The target was a sulfurtransferase from a Gammaproteobacteria bacterium.

Target sequence: MSASSTFTEDGFLRCPQSWSSDLAQEVATTLEIELTDEHWQVIRGVRSFYMRTGKSLSMRPLIRVVRNEVDANLGSSLQLARLFGHRTSRNVAMISGLPKPSDCI

Starting minibinder sequence: DIEKIRKYAREFIYILKILKELGEKSGSRLIKYLIDMLQEQFDEVVEEIIEAIETGNEEAFEEALKDLEELLEDALELLQYIKQQ

Backbone model:
């Protein structure tokens, strides 16, 4: 499988079920993000939410899910941007192997 | 309630103006990025509010009002963070 068939043109994993922690590390390296325990908490939380609901999260819902289901201390714009940098909700979805958030440009 | 929307929106706009002035003086790219992100989130919430009003969707309206309140809390958190720098 070529990289173009695995990822969309925008860089999102086409099949969320093919995701692995190794793939997350590869994507994060491309984004120049070093994954820490805090990152993995968010990644696991958003993947769990997606498996239950089918929803990939734009920024406000992402903050809410992290605050309510992962760790209240991580559920803010400041904390998530510290962890995932510029284009926060986009980078969370890319690393987590989830579809592009609907209001992400 | 429309009056709550106006109150929270006015407060957010005021805080965002202060943040933008502080961000101009800051050398932190993270702070400038966060200010831009807060502005983008506000624009999205305003669109959600307008749509909820136009469609008469009470559930969407209440959700947008909660988003606005939480966005105001995020702006206040950033302001406190900058003041501690």
């Amino acid at each position: 499988m070529s990289a173009s068939s695995t990822f969309t043109e925008d860089g999102f994993l086409r099949c969320p079920q093919s995701w692995s922690s190794d793939l997350a590390q590869e994507v994060a390296t491309t984004l120049e993000i070093e994954l820490t325990d805090e990152h993995w908490q968010v990644i696991r939380g958003v993947r769990s939410f997606y498996m239950r609901t089918g929803k990939s999260l734009s920024m406000r819902p992402l903050i809410r899910v992290v605050r309510n289901e992962v760790d209240a201390n991580l559920g803010s714009s400041l904390q998530l941007a510290r962890l995932f940098g510029h284009r926060t909700s986009r980078n969370v979805a890319m690393i987590s192997g989830l579809p592009k958030p609907s209001d992400c440009i | 309630d429309i009056e709550k929307i106006r109150k929270y929106a006015r407060e957010f706009i005021y805080i965002l103006k202060i943040l933008k002035e502080l961000g101009e003086k800051s050398g932190s790219r993270l702070i400038k990025y966060l200010i831009d992100m807060l502005q983008e989130q506000f624009d999205e919430v305003v669109e959600e509010i307008i749509e909820a009003i136009e469609t008469g969707n009470e559930e969407a309206f209440e959700e947008a009002l909660k988003d606005l309140e939480e966005l105001l809390e995020d702006a206040l958190e950033l302001l406190q963070y900058i003041k501690q720098q």

All structures and binding outcomes described here were estimated by computation, and none has been measured.

The first mutant combined Y33H and L38S in the binder's second helix. Y33 had rested against the target's A81, G85 and H86, hydrogen bonding to T88 and the backbone of R87 and T88, while L38 had only grazed the target's S77. Relative to the starting design, which served as the reference, the pair seemed to strongly disfavor complex formation. The mutant could not be placed reliably on the target. Losing the tyrosine's reach or the leucine's hydrophobic bulk could have been responsible.

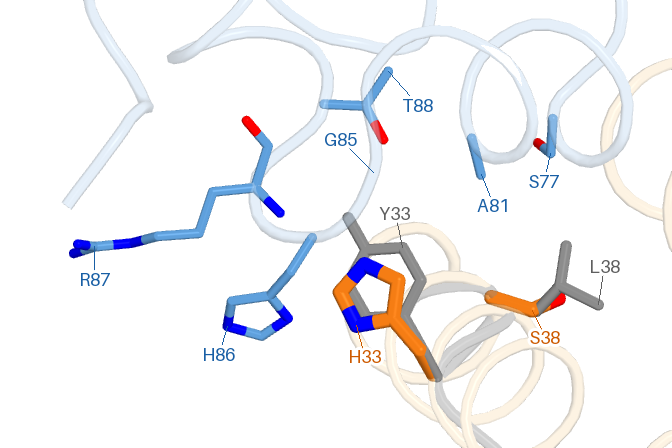
Y33H and L38S laid onto the earlier design's pose near the target's S77, A81 and G85 to T88, with old side chains gray, new ones orange and target residues blue. Each close-up shows one of several predicted models, with close polar atoms joined by dashes; the discussion ignores those that don't recur across predictions.

The next mutant paired L38N with E77D in the third helix, where E77 had hydrogen bonded to the target's S76 and packed against its L78. Binding was expected to be weaker than the reference's. N38 still grazed the target's S77, but D77 kept only a faint contact with S76, and the binder's Q41 lost its hydrogen bond to S77. Either the shorter acid or the polar replacement for leucine may have unsettled this region.

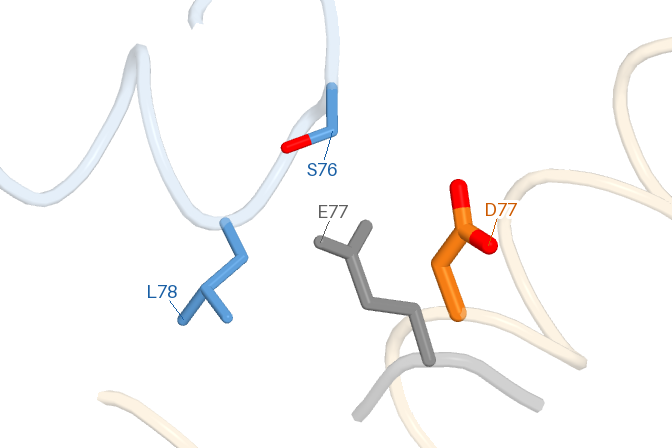
E77D beside the target's S76 and L78.

K66Q replaced a third-helix lysine that had no steady contact with the target. The mutant was predicted to bind more strongly and became the reference. Q66 only brushed the target's R64, so the benefit probably came from removing a positive charge near an arginine-rich surface.

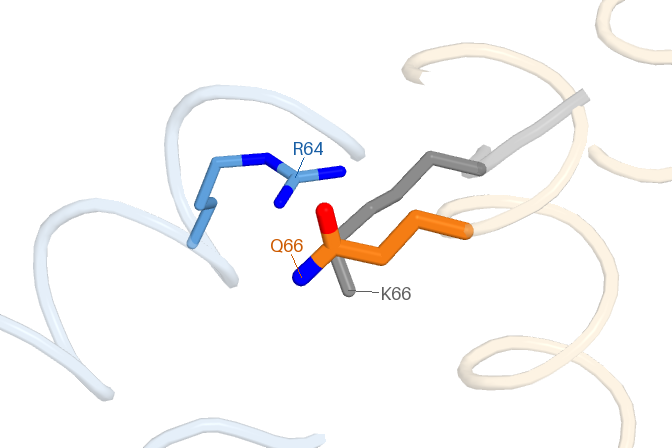
K66Q near the target's R64.

L34R altered a second-helix leucine that had packed against the target's S77, L78 and A81. The computed verdict was a large loss of binding. No dependable bound arrangement emerged, presumably because a long, charged side chain could not be accommodated on this largely nonpolar patch.

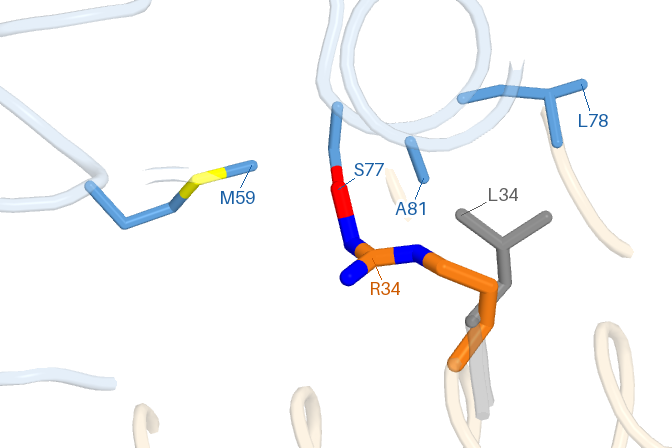
L34R with the target's M59, S77, L78 and A81.

L34V substituted valine for the same leucine. The modelled hold on the target became tighter, and the change was carried forward. V34 kept the contacts with the target's S77 and L78 but gave up A81. The target's L78 also gained the binder's L30 as a packing partner while losing E77. A smaller hydrophobic residue may have let the neighboring side chains settle more favorably.

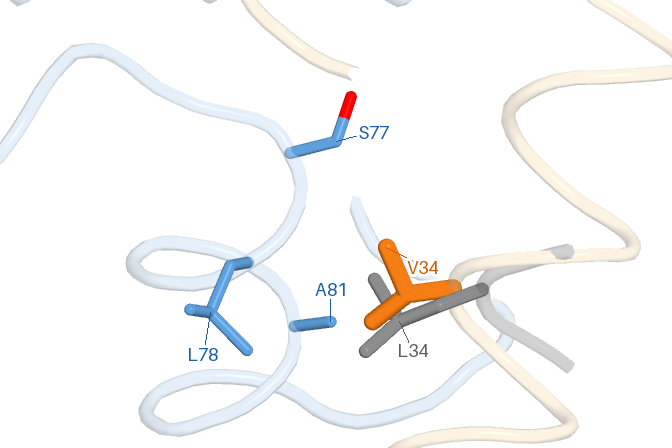
L34V against the target's S77, L78 and A81.

I50K changed a second-helix residue with no lasting target contact. It was predicted to be affinity-neutral and was set aside. The lysine did not engage the target either, which probably explained the indifference.

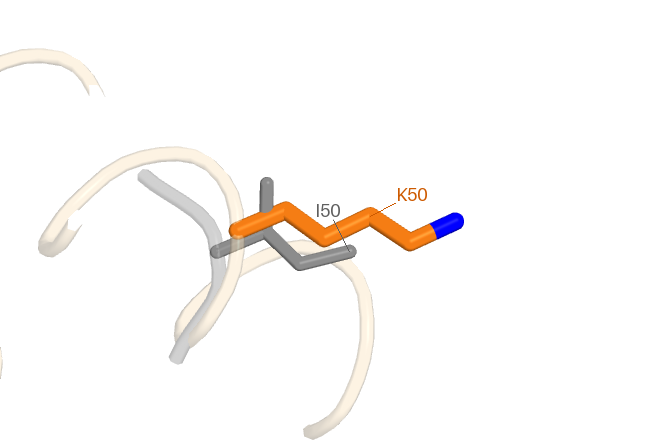
I50K, with no target residue close enough to be drawn.

Q66M replaced the glutamine that brushed the target's R64. Relative to the reference, it seemed to leave complex formation unaffected, and Q66 stayed. Methionine made the same marginal contact, suggesting that being uncharged mattered more here than being able to hydrogen bond.

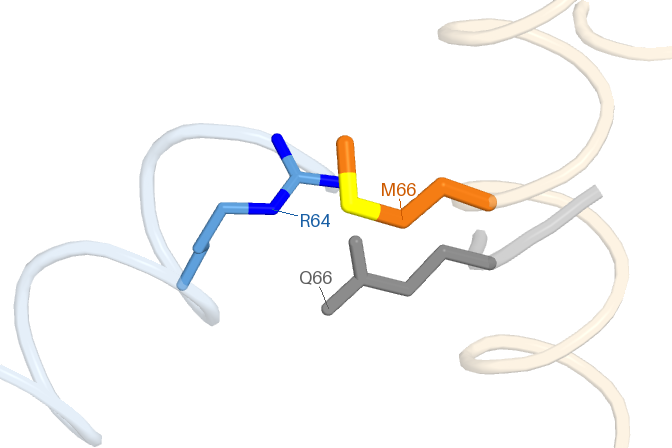
Q66M near the target's R64.

L30Q and V45F were made together in the second helix. L30 had packed against the target's L78, A81 and R82, and V45 had lightly touched its R60. The expected binding was weaker than the reference's. Q30 only skimmed the leucine's former partners, and F45 made no steady contact. Lost hydrophobic packing at position 30 was a plausible cause, although the phenylalanine could also have contributed.

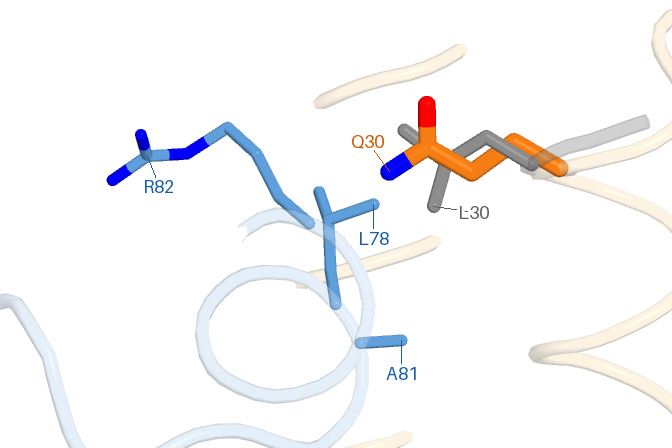
L30Q beside the target's L78, A81 and R82.

Another second-helix mutant combined E44L and E51K. E44 had lain close to the target's like-charged D103, whereas E51 had no steady partner on the target. The mutant was predicted to bind more strongly, and both changes entered the reference. L44 lightly touched the target's D103 and I105, the binder's M37 and E40 now packed against I105, and K51 remained out of contact. Relief of repulsion may have let this target loop approach, though neither change was tested alone.

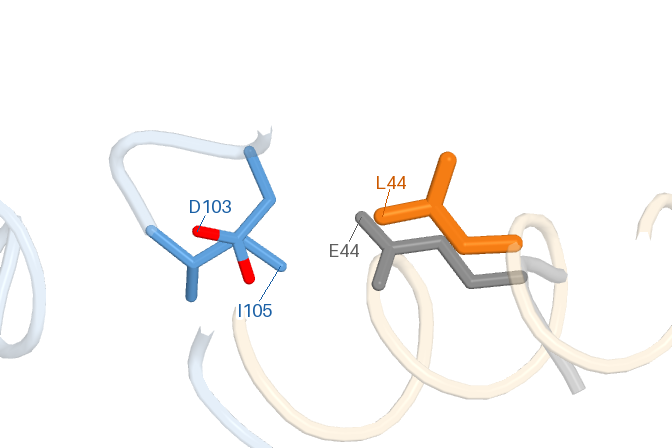
E44L near the target's D103 and I105.

E40R reversed the charge of a binder residue that packed against the target's I105. The computed verdict on binding was no change, so E40 remained. Arginine preserved the packing, which suggested that the contact depended on the side chain's carbon atoms rather than its charged tip.

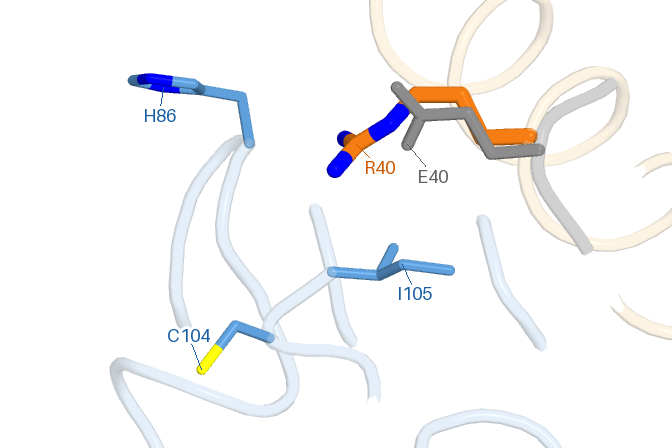
E40R with the target's H86, C104 and I105.

E40A was then paired with D67Q. E40 had touched the target's I105, while D67, in the third helix, had packed against the target's R60 and formed a salt bridge with its R64. The modelled hold was neither tighter nor looser, and the reference stood. Even alanine reached I105. Q67 kept the R60 contact but lost the salt bridge, and the binder's E63 paired with R64 instead, perhaps compensating.

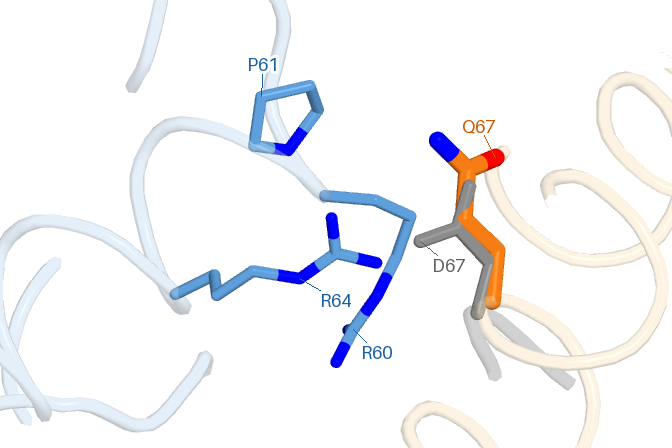
D67Q beside the target's R60, P61 and R64.

E40K and E77Q replaced the glutamate against the target's I105 and another that by now barely reached its S76. The combination was predicted to be affinity-neutral and was not kept. Both new residues retained those contacts. The binder's Y33 gained packing on the target's A81 and a hydrogen bond to the R87 backbone, while M37 lost A81. Neither acidic group appeared essential.

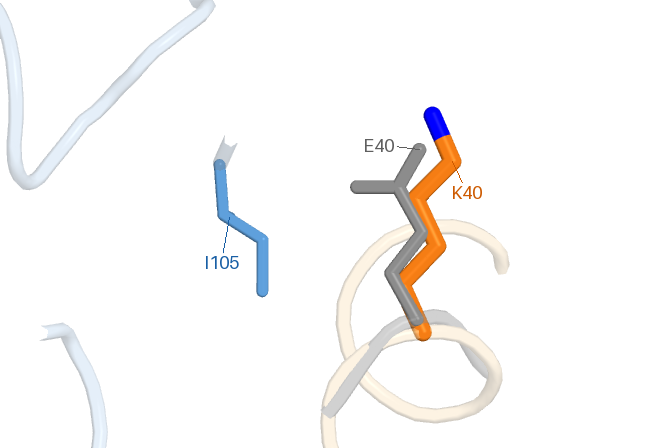
E40K against the target's I105.

E77K reversed the charge of the binder glutamate at the fringe of the target's S76. It seemed to leave complex formation much as in the reference, which was retained. K77 lay near the target's R67, a pairing of like charges, but a flexible side chain at the edge of the interface could probably escape much of the repulsion.

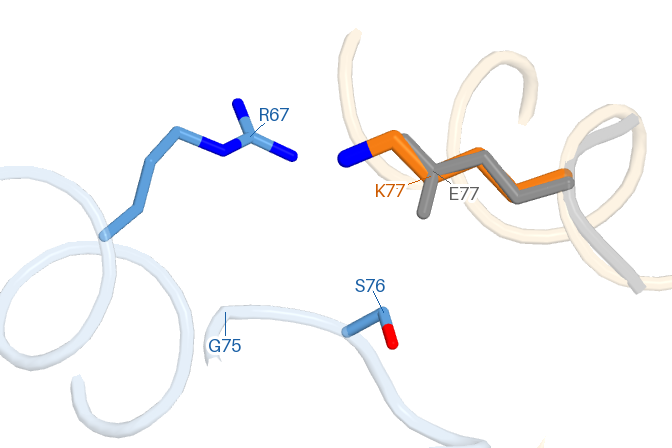
E77K with the target's R67, G75 and S76.

Q66N shortened the binder's amide side chain next to the target's R64. Binding was expected to be on par with the reference's, and glutamine was kept. N66 still brushed R64, and the binder's E77 regained a hydrogen bond to the target's S76. The result fitted the idea that this position mainly needed to avoid a positive charge.

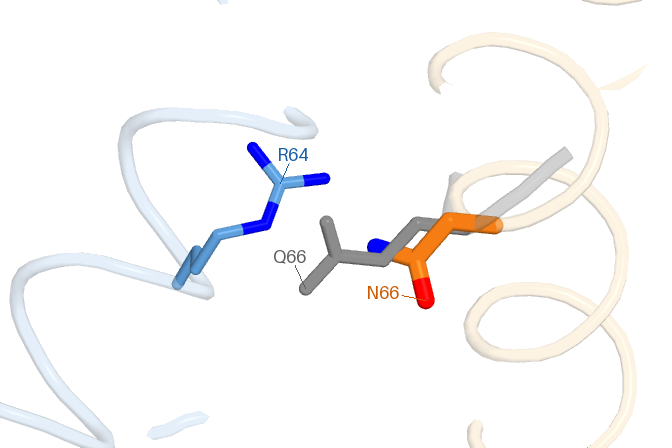
Q66N near the target's R64.

E63K and D74Y replaced two acids in the third helix. E63 had only grazed the target's R64. D74 had formed a salt bridge with the target's R60, packed against S76 and S77, and hydrogen bonded to both the side chain and backbone of S77. The mutant was predicted to bind far less strongly, and no credible complex was obtained. A bulky tyrosine could hardly have reproduced the aspartate's compact polar network, although a new lysine near R64 may have added to the damage.

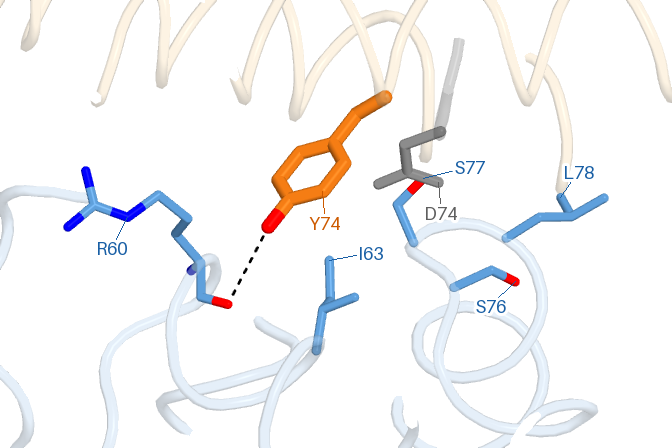
D74Y among the target's R60, I63, S76, S77 and L78.

L71I exchanged a third-helix leucine that packed against the target's R60 for its isomer. The computed verdict on binding was no change, and leucine stayed. I71 kept the contact, while the binder's E70 gained a salt bridge to R60 and its E77 engaged the target's S76 and L78. Packing between the binder's L78 and the target's L78 was lost. Either hydrophobic shape apparently served beside the arginine.

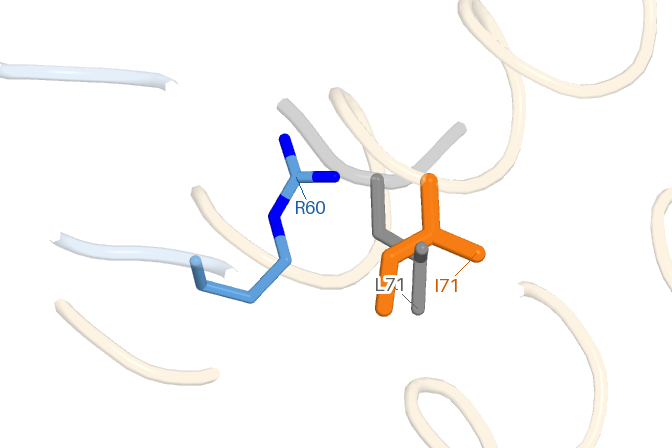
L71I against the target's R60.

I50K was tried again on the current reference, where I50 still had no steady target contact. The modelled hold was neither tighter nor looser, and the change was dropped. As before, K50 found no partner on the target.

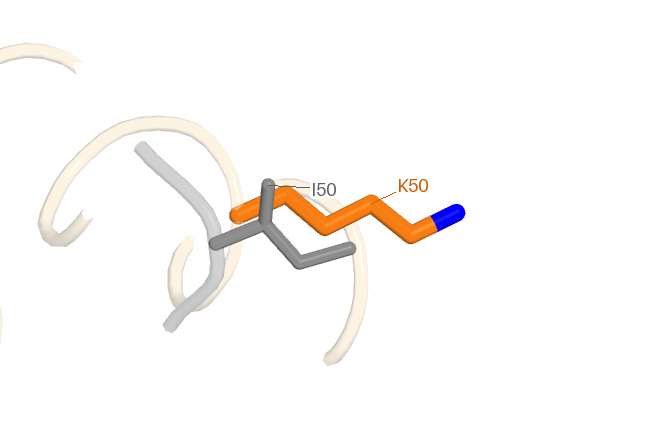
I50K, with no target residue near enough to appear.

E70D shortened a third-helix acid that had formed salt bridges with the target's R64 and R67 and a backbone hydrogen bond with its R60. The change was predicted to be affinity-neutral and was not adopted. D70 only lightly touched these arginines. The contacts did not explain this tolerance, though the retained negative charge may have sufficed.

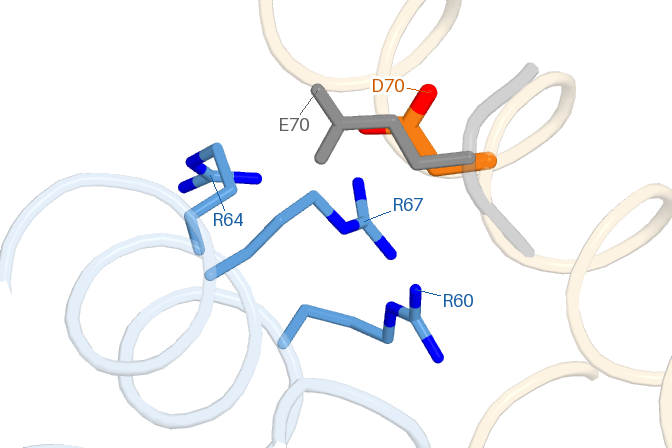
E70D facing the target's R60, R64 and R67.

E77N placed a short amide where the binder's glutamate had barely reached the target's S76. Relative to the reference, it seemed to leave complex formation unaffected, and E77 remained. N77 skimmed the target's S76 and L78, consistent with a peripheral position.

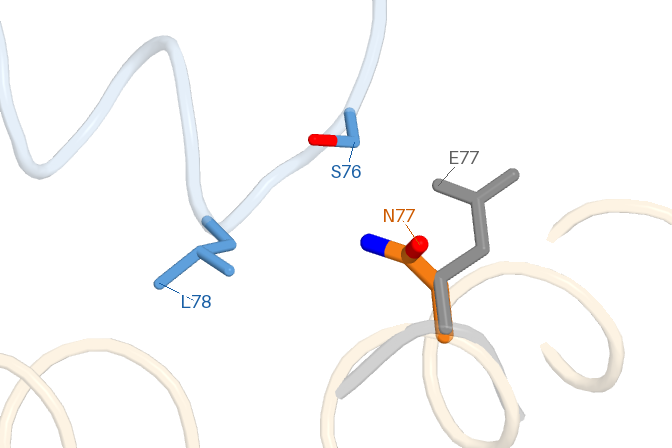
E77N beside the target's S76 and L78.

The best design carried L34V, E44L, E51K and K66Q. It was predicted to bind far better than the starting design, and its interface was modelled with confidence.

Final sequence: DIEKIRKYAREFIYILKILKELGEKSGSRLIKYVIDMLQEQFDLVVEEIIKAIETGNEEAFEEALQDLEELLEDALELLQYIKQQ

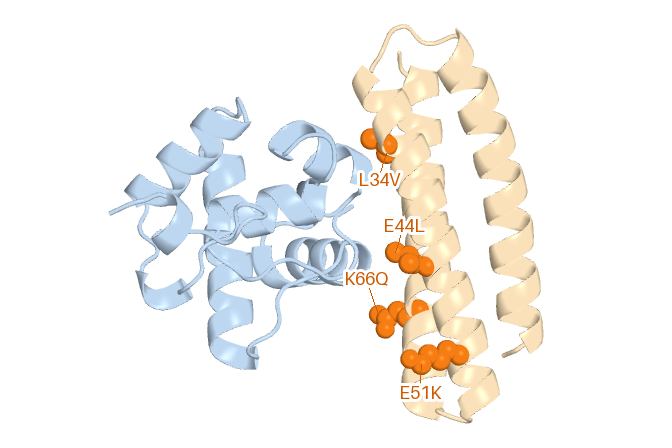
The final complex, with the target pale blue, the binder pale orange and side chains that differ from the start shown as orange spheres.

The predictions favored a binder that met the target's M59, L78, A81 and I105 with nonpolar side chains. The binder's L30, V34, M37, L78 and Y81 supplied this packing, with Y33 resting on the target's H86. Position 34 gave the clearest lesson, as valine was preferred to leucine and arginine was strongly disfavored. Mutants that put more polar residues at positions 30, 33 or 38 also fared worse, though each carried a second change.

The predictions also favored acids facing the target's R60, R64 and R67. The binder's D74 bridged R60 and S77, as did the neutral Q41, while D67 and E70 supplied further salt bridges and L71 offered a hydrophobic surface to R60. A small acid at position 74 appeared worth preserving, whereas positions 67, 70 and 71 accepted conservative substitutions.

The features to avoid, on these predictions, were a charge in the nonpolar patch, a lysine at binder position 66 near the target's R64, where every neutral residue tried served equally, and probably an acid at position 44 beside the target's D103. Binder positions 40, 50 and 77 were largely permissive, although the mutant combining D77 with N38 was disfavored.